# Designing a nanobody against Hamiltosporidium dUTPase

The target was deoxyuridine 5'-triphosphate nucleotidohydrolase (dUTPase) from Hamiltosporidium, an enzyme that hydrolyzes dUTP. The binding site combined strands and loops, mixing hydrophobic side chains with charged and polar ones.

Target sequence: MTYTIKKIHHDAKVPHRQTSGSAGYDLYTCTSGKIAPETTAFIHTGILLEVPYLTLILPRSGLASKHLIDVSGEYIPPNKLQEIVVCVTNYGKEEFIYNVNDRIAQMVFTFCN

Starting nanobody (VHH) sequence: QVQLVESGGGLVQAGGSLRLSCAASGFTVSTFTIGWYRQAPGKEREFVAAISSFIGSTYYADSVKGRFTISRDNAKNTVYLQMNSLKPEDTAVYYCAVDRRGSLSDPDAADYWGQGTQVTVSS

A model of the two together, with the target as the first chain:
């Protein structure tokens, strides 16, 4: 059974649960940037993951509705070595600006039988 | 437009060396994971080596560890595969691939592939 959660960027921040009762772990950007209107960007967390769980990448509550952005829902199969990269589409008419260590998405581990 | 072009393949005797190049356009090689895969006749594509985004951590299939080295030249936007101590079983078409969503070692997840370069190792 392999558990790997590794920073591959010096500004990466390890995913963090806000409280013990939280459904998921916050994912933080390791870079800053902009997403032009009606474009899609791949936002890096700088985290390399390999865990024996199905991992879901999900929107943060509130962020997408306030900024007209969409985080693509994705999953990472168990036991796959993968960098966590968040796919974000800006449906608004203004640039969406993000800064290093902004919370851009969340991840949830699920048990596969 | 993402494009990957492999080069550097050829015929080489067992024990020899080759260096493959993967020239990328449409993206910056340091911002995505790039991998090398190979396909021998009658076999499925298999993972060979990968280099992660940013700090460039390297990962290798067990069959090539210690013989192959993946590297990246950001100025040339190019990824290399140095293949040493080549064996006849290394004979294959070698492909580079990128998955912008960060997959390592899974050929089924890759977004973009090069057209491949043939490596033939004679005994």
């Amino acid at each position: 059974m392999t558990y790997t959660i590794k920073k591959i960027h010096h500004d990466a921040k390890v995913p963090h649960r806000q409280t013990s009762g939280s459904a998921g772990y916050d994912l933080y950007t390791c870079t800053s940037g902009k997403i032009a209107p009606e474009t899609t960007a791949f936002i890096h967390t700088g985290i390399l993951l390999e865990v024996p769980y199905l991992t879901l990448i999900l929107p943060r509550s509130g962020l997408a509705s306030k900024h007209l952005i969409d985080v693509s829902g994705e999953y990472i199969p168990p036991n796959k070595l993968q960098e966590i990269v968040v796919c974000v589409t800006n449906y608004g008419k203004e640039e969406f600006i993000y800064n290093v260590n902004d919370r851009i998405a969340q991840m949830v581990f699920t048990f596969c039988n | 437009q993402v494009q990957l072009v492999e080069s550097g393949g050829g015929l080489v005797q067992a024990g020899g060396s080759l260096r493959l190049s993967c020239a990328a356009s449409g993206f910056t090689v340091s911002t995505f994971t790039i991998g090398w895969y190979r396909q021998a006749p009658g076999k499925e594509r298999e993972f060979v080596a990968a280099i992660s985004s940013f700090i460039g951590s390297t990962y290798y299939a067990d069959s090539v560890k210690g013989r192959f080295t993946i590297s990246r030249d950001n100025a040339k936007n190019t990824v290399y595969l140095q293949m040493n101590s080549l064996k006849p079983e290394d004979t294959a078409v070698y492909y580079c691939a990128v998955d912008r969503r960060g997959s390592l070692s899974d050929p089924d997840a890759a977004d973009y592939w090069g057209q491949g370069t043939q490596v033939t190792v004679s005994s």

Numbering runs sequentially along each chain rather than following an antibody scheme. The structures and binding effects are model predictions, so experiments might show something different.

All three of the binder's complementarity-determining regions (CDRs) initially met the target. CDR1 lay against target H44, CDR2 spanned target K6, I8, L48 and E83, and CDR3 reached target F42, E74 and the loop around L81. Each variant was compared with the reference, the best design up to that point.

## 1. F32R+T33N+R101Y+L104I

Consider F32R+T33N+R101Y+L104I, which was predicted to worsen binding greatly. In the reference, binder F32 packed against target H44, T33 hydrogen-bonded to target E83, R101 formed a salt bridge with target E74, and L104 rested on target L48 and L81. The variant had no reliable pose, and no mutation could be singled out.

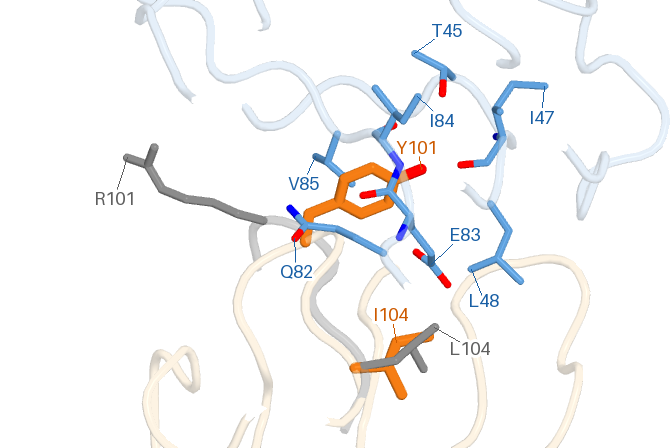
R101Y and L104I are overlaid on the reference pose near target L48, Q82 and E83, with old side chains gray, new ones orange and target residues blue. Only one of the repeated predictions is pictured each time, with dashes for its possible hydrogen bonds; some don't hold up in repeat predictions, and the text doesn't count them.

## 2. S103M

What S103M did to predicted binding was weaken it. Binder S103, in CDR3, had only grazed target L81 and Q82. A long methionine may have crowded this loop, but the model could not place the variant with confidence.

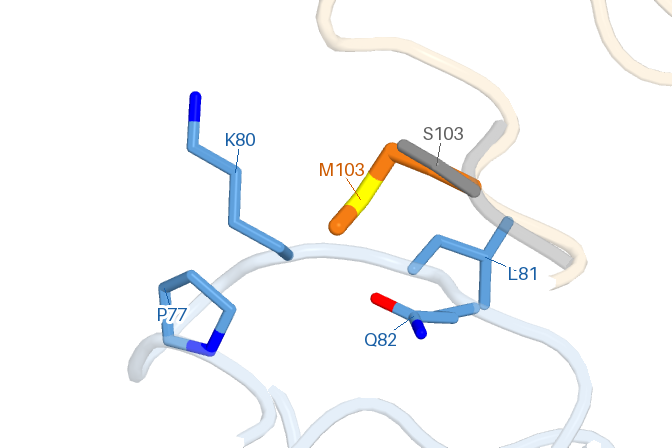
S103M is shown beside target K80, L81 and Q82.

## 3. R101L

R101L lowered this binder's predicted affinity. Binder R101 had packed against target F42, paired with E74 and hydrogen-bonded through its backbone to Q82. No dependable pose emerged, but leucine lacks arginine's reach and positive charge, both of which probably mattered beside the acidic E74.

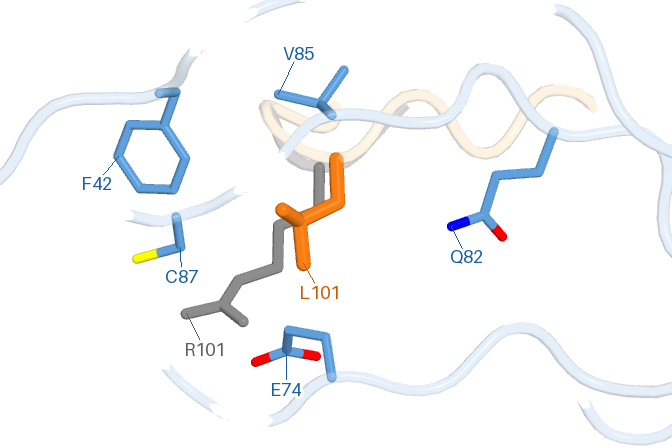
R101L is shown with target F42, E74 and Q82.

## 4. I55T+S57G+Y59E+S103N

Introduced into the reference, I55T+S57G+Y59E+S103N produced a large loss in predicted binding. In CDR2, binder I55 had packed against target I8, S57 had hydrogen-bonded to target K6, and Y59 had covered target L48 and L81. A glutamate beside those leucines was plausibly unfavorable, although the combined mutations and uncertain pose left the cause open.

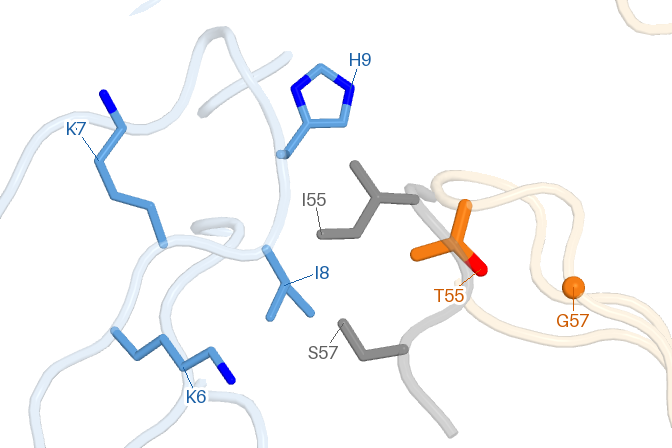
I55T and S57G are shown near target K6 and I8.

## 5. F54N

It appeared that F54N left predicted affinity lower. The ring of binder F54 had rested against target H9, C30 and H44. The variant's placement was unresolved, but a small polar amide would be expected to cover that surface poorly.

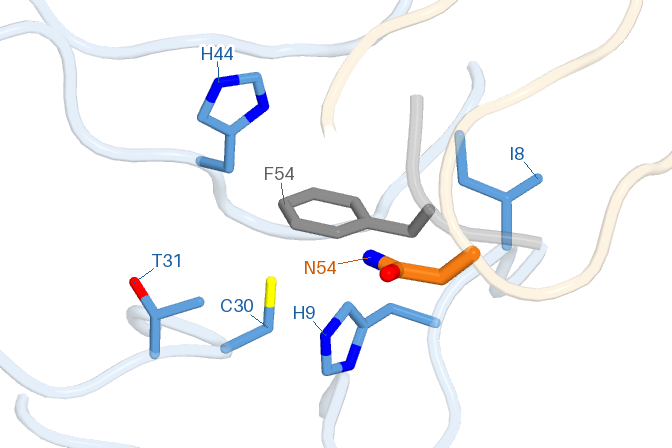
F54N is shown among target H9, C30 and H44.

## 6. S57D+L104I

When S57D+L104I was modeled, the complex was stabilized. Binder D57 replaced serine's hydrogen bond to target K6 with a salt bridge, while I104 still packed against target L48 and L81 but lacked the backbone bond to L81. Binder T33 also lost its bond to target E83, and F54 its contact with target C30.

The charge pairing was a plausible source of the gain, though neither mutation was tested alone. Both were carried forward in the new reference.

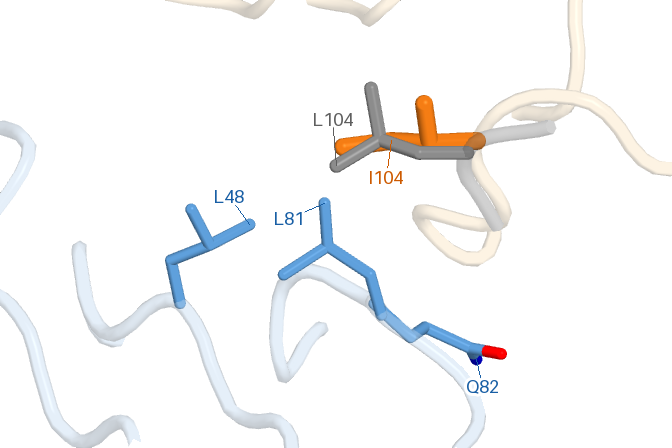
L104I is shown against target L48, L81 and Q82.

## 7. I34M

Consider I34M, which left predicted binding about the same. Neither isoleucine nor methionine at this CDR1 position touched the target consistently, which probably explained the tolerance. The reference kept I34.

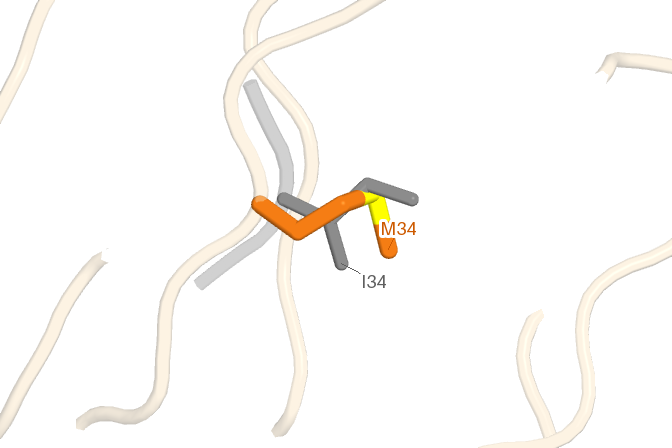
I34M is shown with no target residue close enough to be drawn.

## 8. F32W+S53K+R100P+D106R

The computed effect of F32W+S53K+R100P+D106R was to weaken binding severely. Binder F32 and R100 had packed against target F42, S53 had hydrogen-bonded to target E83, and D106 had formed a salt bridge with target K80. Arginine at 106 could repel that lysine, and proline could distort CDR3, but no trustworthy pose was available to support either explanation.

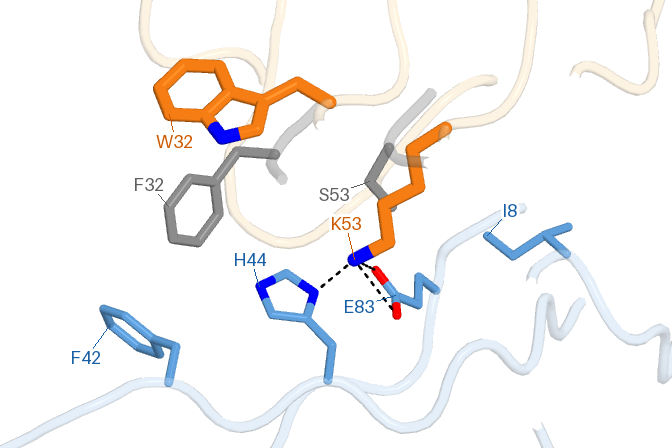
S53K and F32W are shown with target I8, F42, H44 and E83.

## 9. T31I

Here, T31I sharply lowered predicted affinity. Binder T31, in CDR1, had hydrogen-bonded to target H44 through its backbone, which isoleucine could in principle also do, so the contact alone did not explain the loss. The larger, nonpolar side chain may have disturbed the loop, but the pose was uncertain.

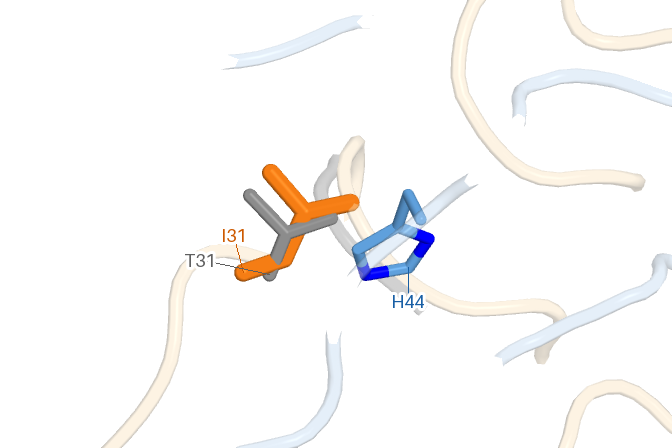
T31I is shown next to target H44.

## 10. T31I+F32W+Y59P+G102S

Added to the reference, T31I+F32W+Y59P+G102S produced a steep loss in modeled binding. Binder T31 and F32 had met target H44, Y59 had packed against target L81, and G102 had shared a backbone hydrogen bond with target E83. No convincing pose remained. T31I had been very damaging alone, so the loss revealed little about its companions.

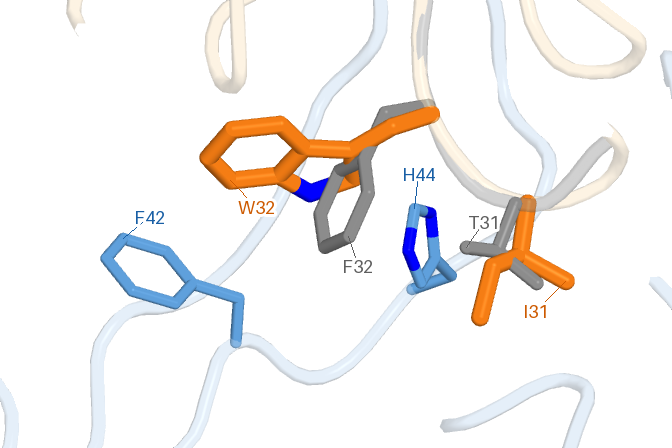
F32W and T31I are overlaid on the reference pose near target F42 and H44.

## 11. S52I

S52I seemed to leave predicted affinity higher. Binder S52, in CDR2, had made no lasting contact, whereas isoleucine packed against target I8. Binder F54 now touched I8 as well, and I104 reached target Q82. The branched side chain probably filled unused space beside a hydrophobic residue. This variant became the reference.

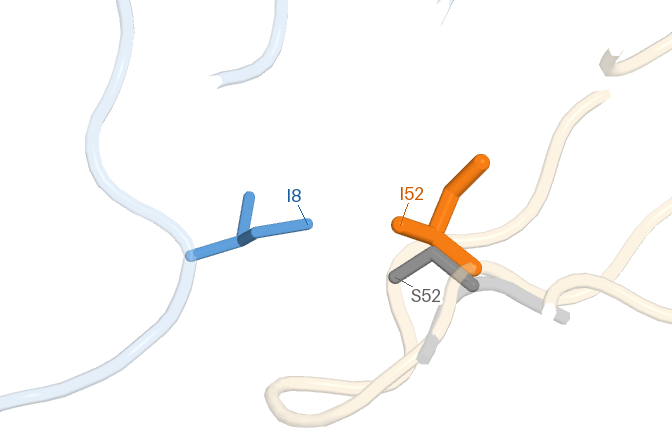
S52I is shown beside target I8.

## 12. S53P

When S53P was modeled, the complex was about as stable as before. Binder position 53 traded a hydrogen bond to target E83 for packing against target I8. Meanwhile, binder F32 gained contact with target F42, and R101 lost contact with target C87. These changes apparently balanced, and the reference stood.

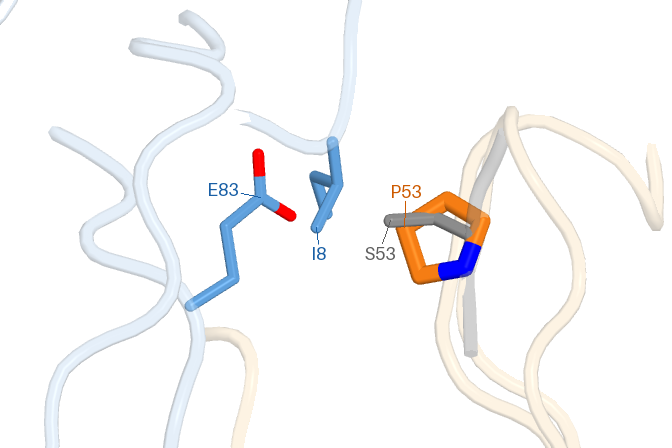
S53P is shown with target I8 and E83.

## 13. F32N+S53P+I55S+D99S

Consider F32N+S53P+I55S+D99S, which improved predicted binding. Binder N32 gave up packing against target H44, and P53 only brushed the target, without serine's bond to E83. Binder S55 kept the packing against target I8 and added a backbone hydrogen bond to it. Position 99 made no persistent contact before or after.

Elsewhere, binder I52, F54 and R101 gained packing against target L48, C30 and V85, respectively, while G102 lost its bond to target E83 and I104 its contact with target Q82. The loops may have settled into a better fit, but no single mutation could be credited. All four entered the reference.

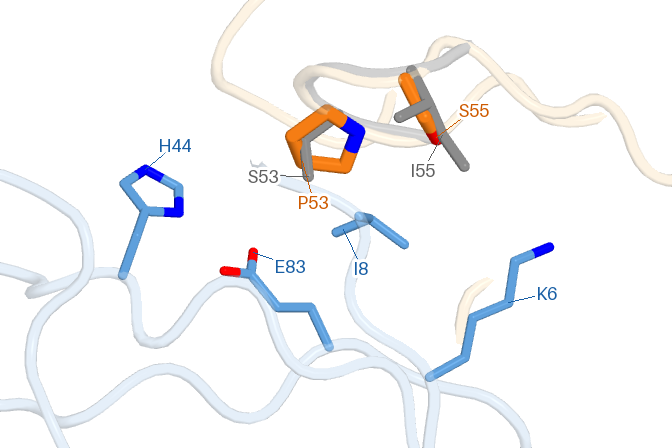
I55S and S53P are shown with target K6, I8, H44 and E83.

## 14. F54I+S55G+R101V+S103Q

What F54I+S55G+R101V+S103Q did to predicted binding was weaken it drastically. The variant, which could not be placed reliably, lacked both the binder's F54 ring and its R101 salt bridge to target E74. It also altered S55, beside target I8, and S103, which by now packed against target K80 and bonded through its backbone to Q82. The loss was consistent with the earlier single mutations at 54, 101 and 103.

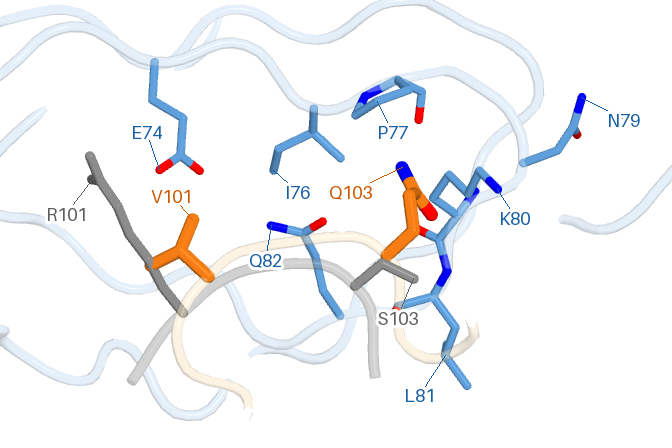
R101V and S103Q are overlaid on the reference pose near target E74, K80 and Q82.

## 15. S55A+Y59H+R101D+S103G

In this binder, S55A+Y59H+R101D+S103G greatly lowered predicted affinity. Binder S55, Y59 and S103 had contacted target I8, L81 and K80, respectively, and R101 had paired with target E74. Aspartate at 101 would turn that attraction into repulsion, a likely contributor, although it was not isolated and the pose was doubtful.

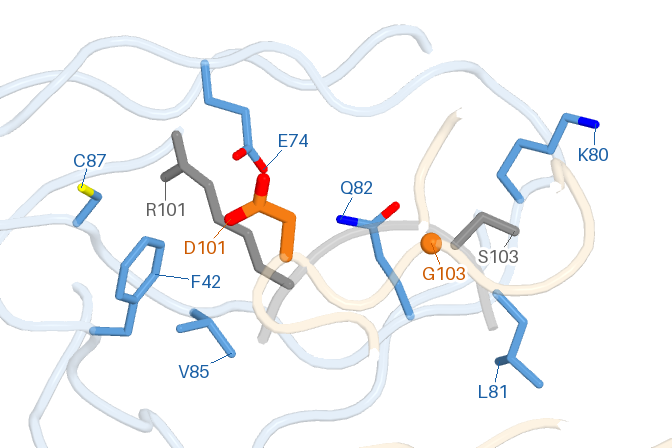
R101D and S103G are shown with target F42, E74, K80 and Q82.

## 16. F54Y

Introduced into the reference, F54Y produced a loss in predicted binding. Tyrosine packed against the same target residues, I8, H9, C30 and H44. In CDR3, binder R101 and G102 regained backbone bonds to the target, while S103 and I104 lost theirs and R101 lost contact with target V85. The added hydroxyl may have shifted the fit, but the contacts gave no clear explanation.

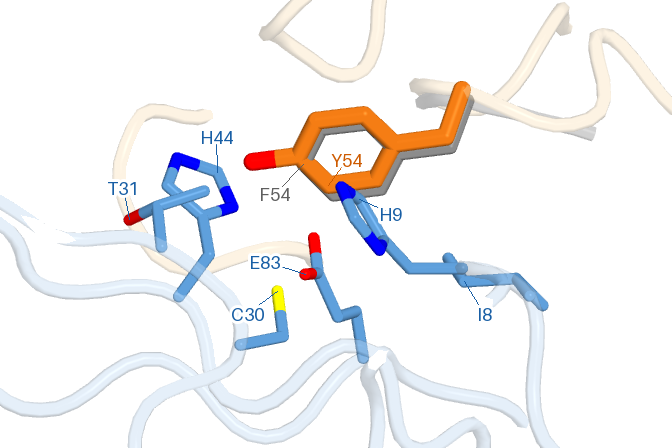
F54Y is shown among target I8, H9, C30 and H44.

## The final design

The best design was variant 13, carrying F32N+S52I+S53P+I55S+S57D+D99S+L104I. It was predicted to bind far better than the starting nanobody, with moderate confidence in its modeled interface.

Final sequence: QVQLVESGGGLVQAGGSLRLSCAASGFTVSTNTIGWYRQAPGKEREFVAAIIPFSGDTYYADSVKGRFTISRDNAKNTVYLQMNSLKPEDTAVYYCAVSRRGSISDPDAADYWGQGTQVTVSS

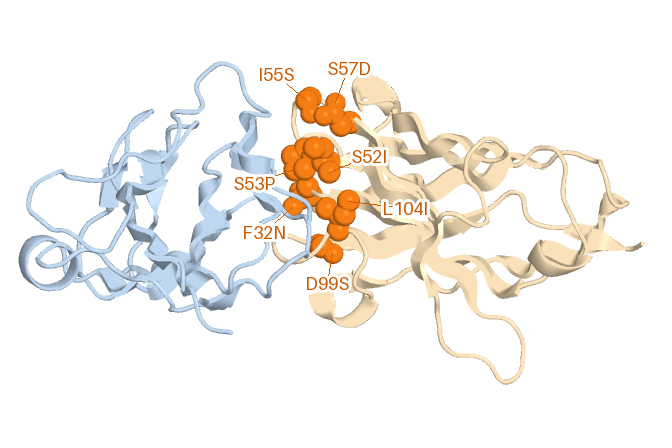
The final complex is shown with the target pale blue, the binder pale orange and the side chains that differ from the start as orange spheres.

## What the target wants from a binder

In CDR2, the predictions favored hydrophobic packing around target I8: isoleucine at binder 52, and phenylalanine at 54 reaching across to target H9, C30 and H44. The best design also had serine at 55, bonded through its backbone to target I8, and aspartate at 57, opposite target K6, although neither was tested alone.

In CDR3, they favored arginine at binder 101, long enough to pack against target F42 and V85 and charged to pair with E74, along with a small serine at 103. Binder R100 added packing against target F42, while Y59 and I104 covered target L81. In CDR1, threonine was favored at 31, beside target H44.

The clearest choices to avoid, by these predictions, were isoleucine at binder 31, asparagine or tyrosine at 54, leucine at 101 and methionine at 103. Hydrogen bonds to target E83 appeared dispensable, since the best design did without them.